Side-chain swaps in a minibinder against thioredoxin 1

This site on thioredoxin 1 from Bacillaceae mixes nonpolar side chains with charged groups and an exposed stretch of backbone. Covering nonpolar surface is generally favorable, but polar groups that lose their water need new partners, and a binder has to meet both demands at once. All structures and outcomes described here were predicted by computation, and none was measured in an assay.

Target sequence: MTKPIEITIRKLSKPGCRPCAVLSYAMADIGDQLTQANAVVSEHDITQEPELIAQYGITGVPVMIYERNGVEVARLSGMVSAEEILEAVEYAKEVR

Starting sequence of the 63-residue binder: SLFRFVEVVVRFKSGGKYIVTFSARGRTKEVEFKVDDDSDEEMMKLKDKVIEEKKKFLEAIEQ

Modelled complex:
């Protein structure tokens, strides 16, 4: 039996970022669906972890970095729909 | 997938204006939006508009 694929989503944000707040609302609304898809979200404040800017080459927040086995396989940025968030999980599971 | 290969950067300018830059496959489009305030309701309306513009951008670059 193969184990379910787990996707880690690194959500990069900063305080006072209104688009980041909108993303947080969308992610809260789909929390059960993310859990069912075996997706785990970690929150990262780039003012507290500024090294992530260069590490991931980001030009603005929010950015969601999808990782499988520690390797980035997808990302979303800016304003996104709940459908896009969930589709990216399934995409990330299937990337070679 | 609809999300593939589009970078979206949202910047607040001033006076209720947001500048949104869409980038994919070497193409870039910048659109300015105005909101009445920064309430959650207005930000959700902005999100709907940005998602619609992202779809238009994708359709234009895929032709």
């Amino acid at each position: 039996m193969t184990k379910p694929i787990e996707i880690t989503i690194r959500k990069l944000s900063k305080p006072g970022c209104r688009p980041c707040a909108v993303l947080s609302y969308a992610m809260a609304d789909i929390g059960d669906q993310l859990t069912q898809a075996n997706a785990v979200v970690s929150e990262h404040d780039i003012t507290q972890e500024p090294e992530l800017i260069a590490q991931y080459g980001i030009t603005g927040v929010p950015v969601m970095i999808y990782e499988r086995n520690g390797v980035e396989v997808a990302r979303l940025s800016g304003m996104v729909s709940a459908e896009e968030i969930l589709e990216a999980v399934e995409y990330a599971k299937e990337v070679r | 997938s609809l999300f593939r290969f589009v970078e979206v950067v949202v910047r607040f300018k001033s006076g209720g204006k947001y500048i949104v830059t869409f980038s994919a496959r070497g193409r870039t489009k910048e659109v300015e939006f105005k909101v009445d305030d920064d309430s959650d309701e207005e930000m959700m309306k902005l999100k709907d508009k940005v998602i619609e513009e992202k779809k238009k951008f994708l359709e234009a670059i895929e032709q």

Each variant was made from the working design, the best so far, and compared with it. Swapped residues always belong to the binder.

Swapping Leu2 to Ser and Arg4 to Asn left predicted binding essentially unchanged. In this binder loop, Leu2 had only grazed target Glu84, and Arg4 had no lasting contact. Neither replacement found a partner, and the starting design was retained.

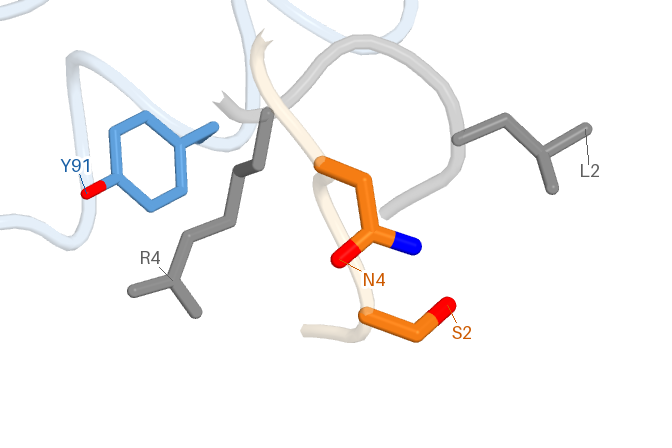
Leu2 to Ser and Arg4 to Asn are shown with target Tyr91, with old side chains gray, new ones orange and target residues blue. In every panel, a dashed line is a polar contact in that particular model; the discussion ignores those that don't recur across predictions.

With Val8 to Gln and Ile51 to Val, predicted affinity was higher. On the binder's first strand, Gln8 kept the hydrogen bond from its backbone to target Ser77. It lost valine's backbone pairing with Gly78, but packed against Met79 and bonded to that residue's backbone. In the binder's helix, Val51 touched target Val80 and Ser81 as isoleucine had. Glutamine's amide plausibly helped by satisfying exposed backbone, though the swaps were not separated. Both entered the working design.

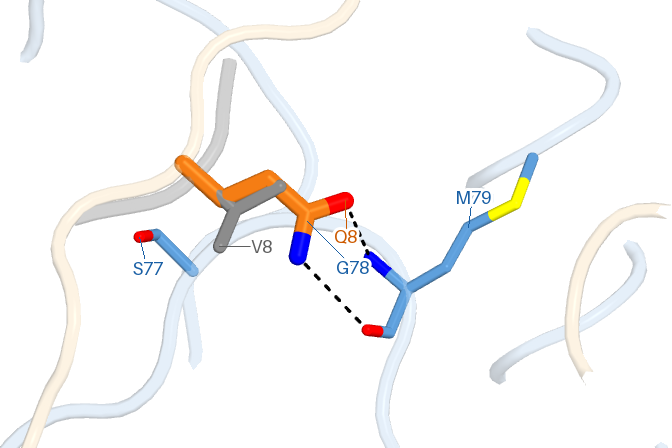
Val8 to Gln is shown with target Ser77, Gly78 and Met79.

Leu46 to Ile with Lys47 to Phe, both in the helix, was computed to be unfavorable. Ile46 still met target Met79, while Phe47 gained target Pro19 and Leu23 but lost Val80. Binder Phe5 and Val10 also lost contacts, suggesting that the bulky ring disturbed the fit. The pair was dropped.

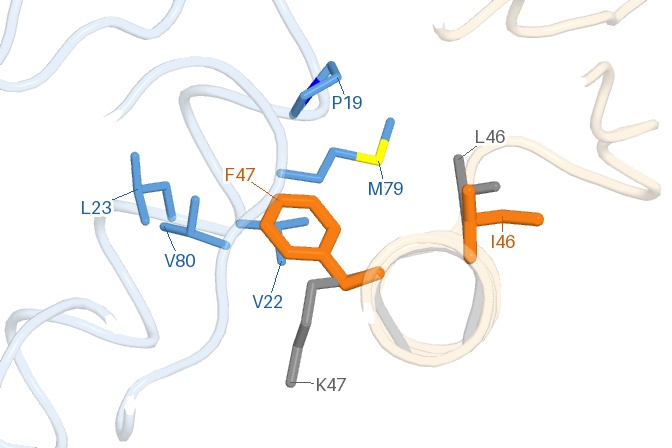
Leu46 to Ile and Lys47 to Phe appear with target Pro19, Val22, Leu23, Met79 and Val80.

The variant carrying Arg4 to His and Lys47 to Asn was predicted to bind more tightly. His4 lay against target Tyr91, whereas arginine had lacked a stable partner. Asn47 preserved packing with target Val22 and Met79 and added a hydrogen bond to the Val80 backbone. Ring packing, a short amide suited to backbone bonding, or both could explain the gain. Both swaps were carried forward.

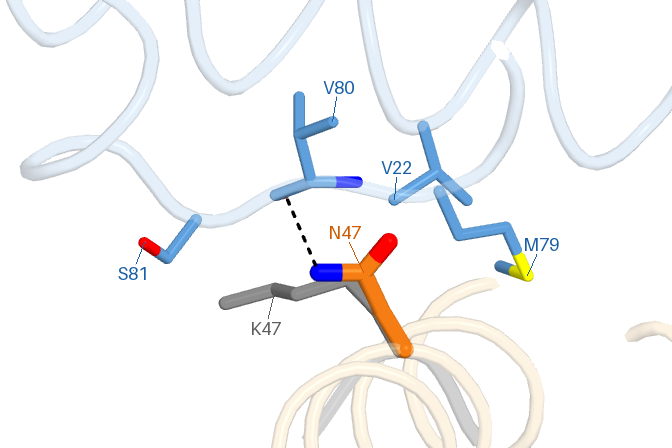
Lys47 to Asn is shown with target Val22, Met79, Val80 and Ser81.

Changing Gln8 to Val and Arg11 to Thr reduced predicted binding. Valine's side chain cannot form hydrogen bonds, and glutamine's bonds to the target backbone at Ser77 and Met79 disappeared. Strand position 11 had no lasting contact either way, making position 8 the likelier cause. Neither swap was kept.

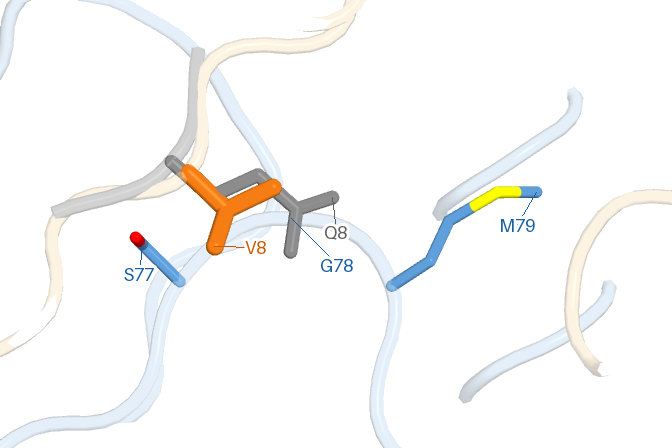
Gln8 to Val is shown with target Ser77, Gly78 and Met79.

Leu2 to Ser together with Gln8 to Val gave much lower predicted affinity. Val8 regained backbone pairing with target Gly78, which apparently could not replace the amide's bonds. Position 2 stayed unengaged, but its neighbors Phe3 and His4 lost target Glu84 and Tyr91, respectively. That loop shift may have deepened the loss, although Ser2 had seemed harmless earlier. The working design stood.

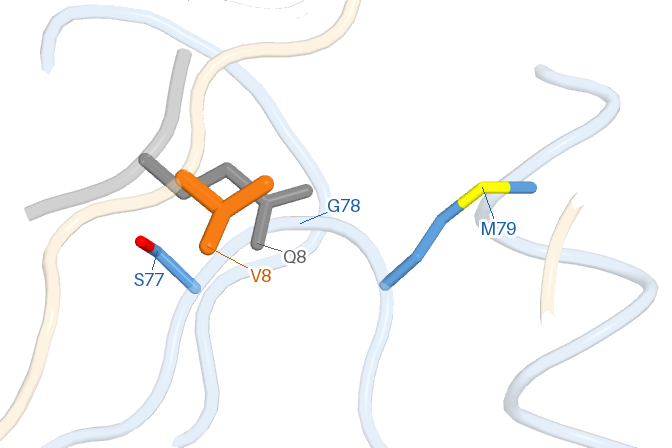
Target Ser77, Gly78 and Met79 are drawn beside Gln8 to Val.

Predicted binding stayed about the same after Tyr18 to Trp and Asp36 to Lys. On the binder's second strand, either aromatic ring rested on target Pro19, and loop position 36 found no steady partner with either charge. The swaps were not adopted.

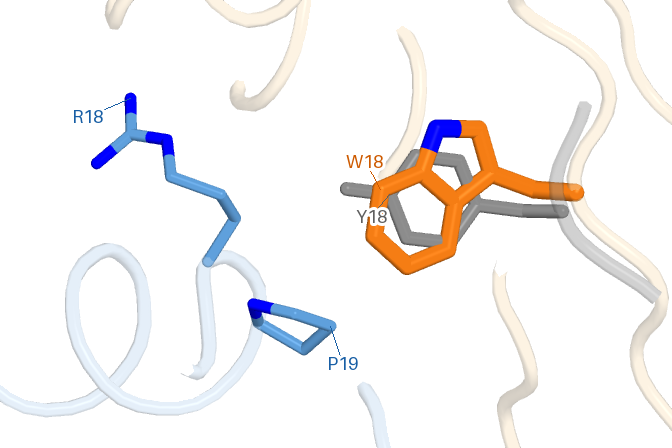
Tyr18 to Trp appears with target Arg18 and Pro19.

A variant with Ser39 to Thr and Lys54 to Ala was predicted to bind more weakly. Loop position 39 only brushed target Arg18 in either form. From the helix, Lys54 had made a salt bridge with target Glu84 and a hydrogen bond to the Met79 backbone. Alanine has neither the reach nor the charge for these, which probably explains the decline. Both swaps were discarded.

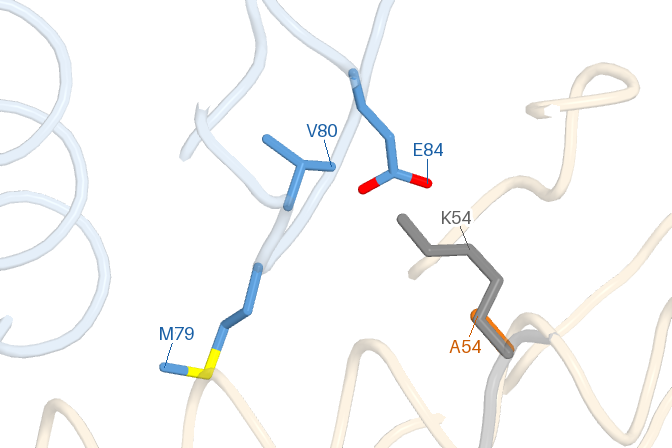
Lys54 to Ala is shown with target Met79, Val80 and Glu84.

His4 to Arg and Leu46 to Val lowered predicted affinity. Arginine gave up histidine's contact with target Tyr91, while Val46 still touched target Met79 with a smaller side chain. Either change could have weakened packing, and neither was kept.

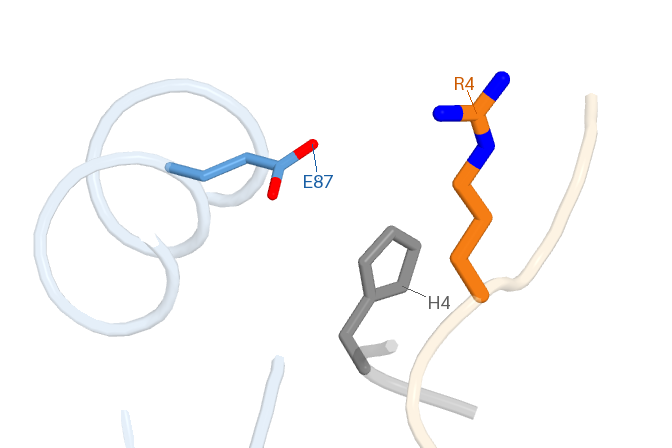
His4 to Arg is shown with target Glu87, with the old binder overlaid on the new pose.

Swapping Asn47 to Lys and Val51 to Ile was computed to be unfavorable. Both positions kept their packing partners, but the bond from position 47 to the target's Val80 backbone vanished, as did binder Lys54's bond to the Met79 backbone. Covering this target loop apparently counted for less without those bonds. The working design was retained.

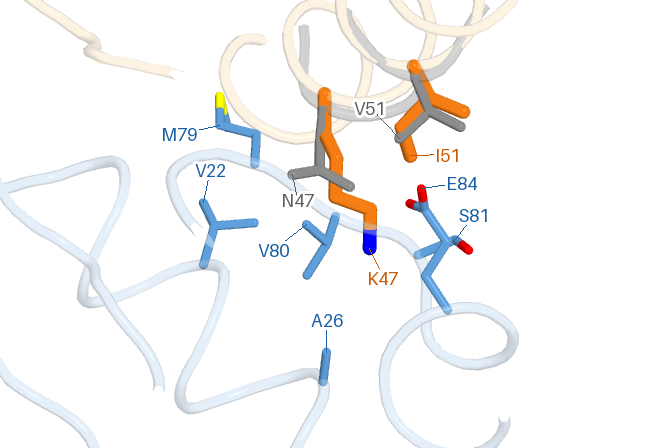
Asn47 to Lys and Val51 to Ile appear with target Val22, Ala26, Met79, Val80, Ser81 and Glu84.

With Glu7 to Lys and Asn47 to Tyr, predicted binding was sharply reduced. Strand residue 7 lost its hydrogen bond to target Thr59, and neighboring Gln8 lost its bond to the target's Ser77 backbone. Tyr47 still bonded to the Val80 backbone, so that bond alone was insufficient. The charge reversal, the larger ring or both may have been responsible, and the pair was dropped.

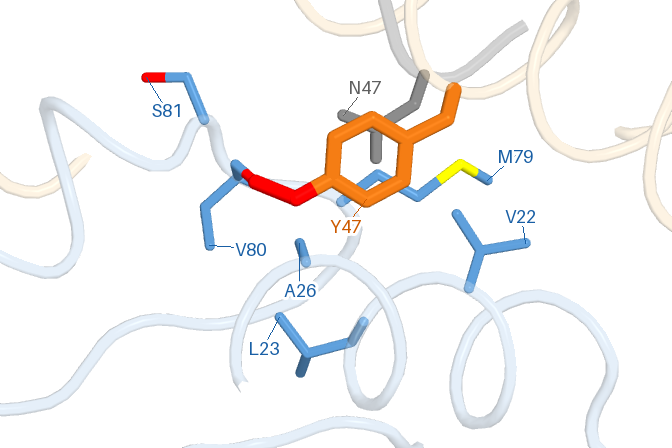
Asn47 to Tyr is shown with target Val22, Leu23, Ala26, Met79, Val80 and Ser81.

Tyr18 to Asp and Val51 to Ser made the design far less likely to bind, by the model. Tyr18 had covered target Pro19, and Val51 had met target Val80 and Ser81. The variant could not be placed reliably, so its contacts are unknown, but small polar replacements plausibly removed needed nonpolar surface. It was set aside.

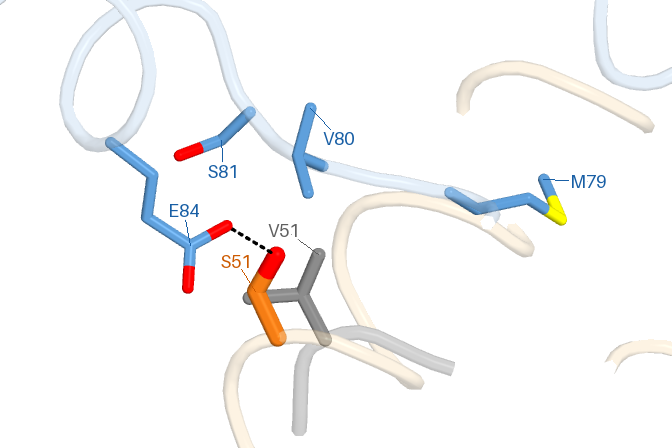
Val51 to Ser is shown with target Met79, Val80, Ser81 and Glu84.

Ser1 to Phe with Met43 to Leu brought a large fall in predicted affinity. At the binder's tip, phenylalanine could not reproduce serine's hydrogen bond to target Glu87. In the helix, branched Leu43 kept target Arg18 and Val22 but missed Pro19, which the longer, flexible methionine had reached. Either loss may have mattered, and neither swap was adopted.

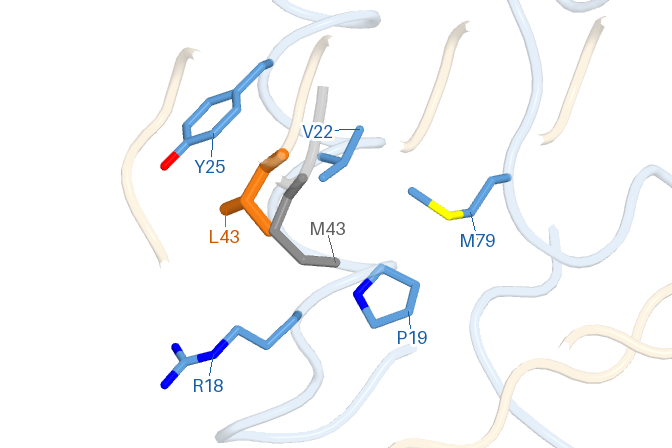
Met43 to Leu appears with target Arg18, Pro19, Val22, Tyr25 and Met79.

After Phe3 to Asp and Lys54 to Thr, the design was predicted to bind more weakly. Phe3 had lain against target Leu76, Glu84, Glu87 and Ala88, but aspartate held no contact, perhaps repelled by the glutamates. Thr54 lost lysine's salt bridge and backbone bond. Binder Phe5 picked up target Leu76, Ala88 and Tyr91, apparently without making up the difference. The working design stood.

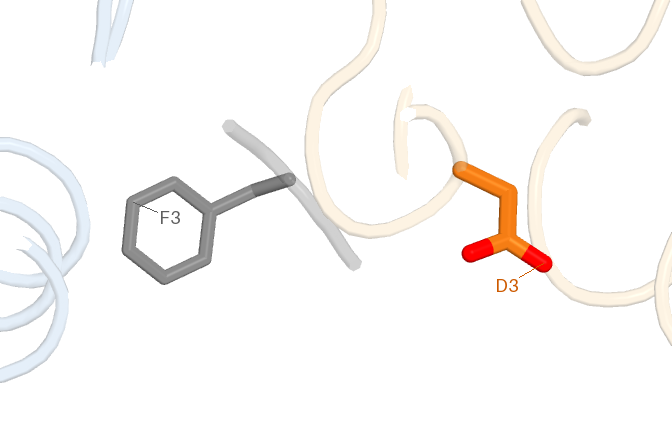
Phe3 to Asp is shown with the old binder overlaid on the new pose and no target residue near enough to draw.

Phe3 to Tyr and Val10 to Met reduced predicted binding. Tyr3 retained only target Glu84, possibly because its hydroxyl suited the nonpolar patch at Leu76 and Ala88 poorly. On the first strand, Met10 packed against target Pro19, Gly78 and Met79, which valine had only skimmed, but binder Met43 lost Pro19, perhaps through crowding. These swaps were not kept.

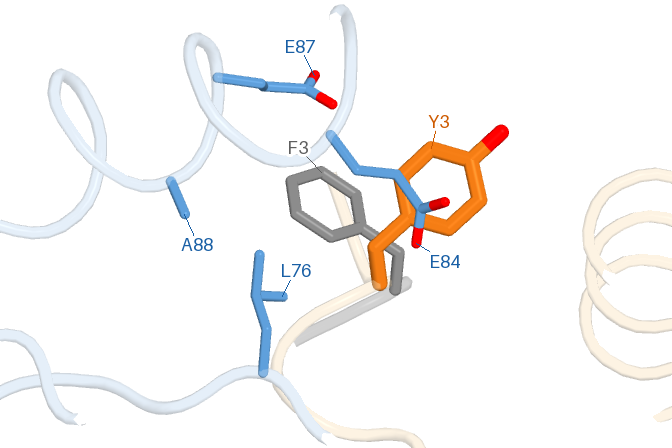
Phe3 to Tyr is shown with target Leu76, Glu84, Glu87 and Ala88.

Gln8 to His with Val9 to Thr was computed to be strongly unfavorable. His8 still bonded to the target's Ser77 backbone, but lost the bond to Met79 and the one from its own backbone to Ser77. Thr9 gave up only a glancing contact with target Thr59. The rigid ring probably could not place its polar atoms as glutamine had, though Thr9 may have contributed. The pair was discarded.

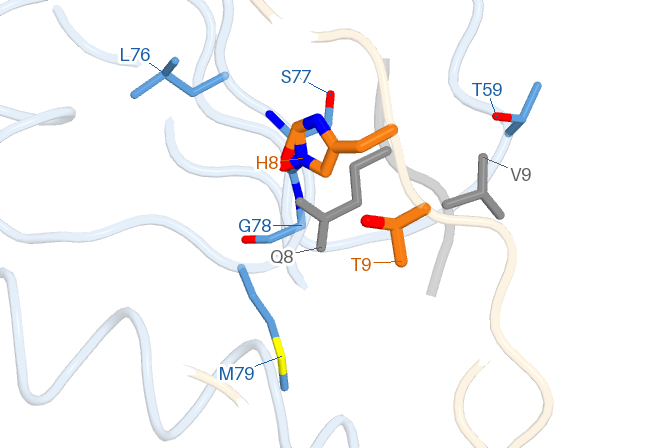
Gln8 to His and Val9 to Thr appear with target Thr59, Leu76, Ser77, Gly78 and Met79.

The best design overall carried Arg4 to His, Val8 to Gln, Lys47 to Asn and Ile51 to Val. It was predicted to bind far more tightly than the start, with a confidently modelled interface.

Final sequence: SLFHFVEQVVRFKSGGKYIVTFSARGRTKEVEFKVDDDSDEEMMKLNDKVVEEKKKFLEAIEQ

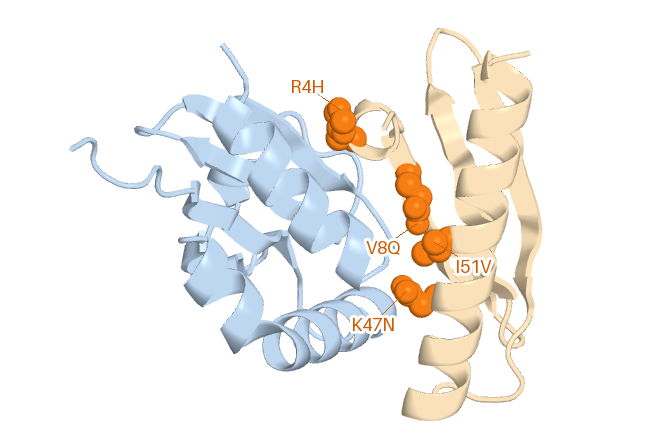
The final complex is shown with the target pale blue, the binder pale orange and side chains that differ from the start as orange spheres.

Because swaps came in pairs, preferences at single positions remain inferences. The predictions favored a binder that hydrogen-bonded to the target backbone from Ser77 to Val80, using glutamine at binder position 8, compact asparagine at 47 and lysine at 54, which also paired with target Glu84.

Around these bonds, they favored close packing: binder Phe3 on target Leu76 and Ala88, His4 on target Tyr91, an aromatic residue at 18 and methionine at 43 on target Pro19, Leu46 on target Met79, and Val51 on target Val80 and Ser81. Binder Ser1 and Glu7 supplied further polar contacts. Binder Asp40 formed a salt bridge with target Arg18, but was never varied.

The predictions argued against replacing the amide at binder position 8, putting large rings at 47, shortening 54, or making the packing residues at 3, 18 and 51 more polar.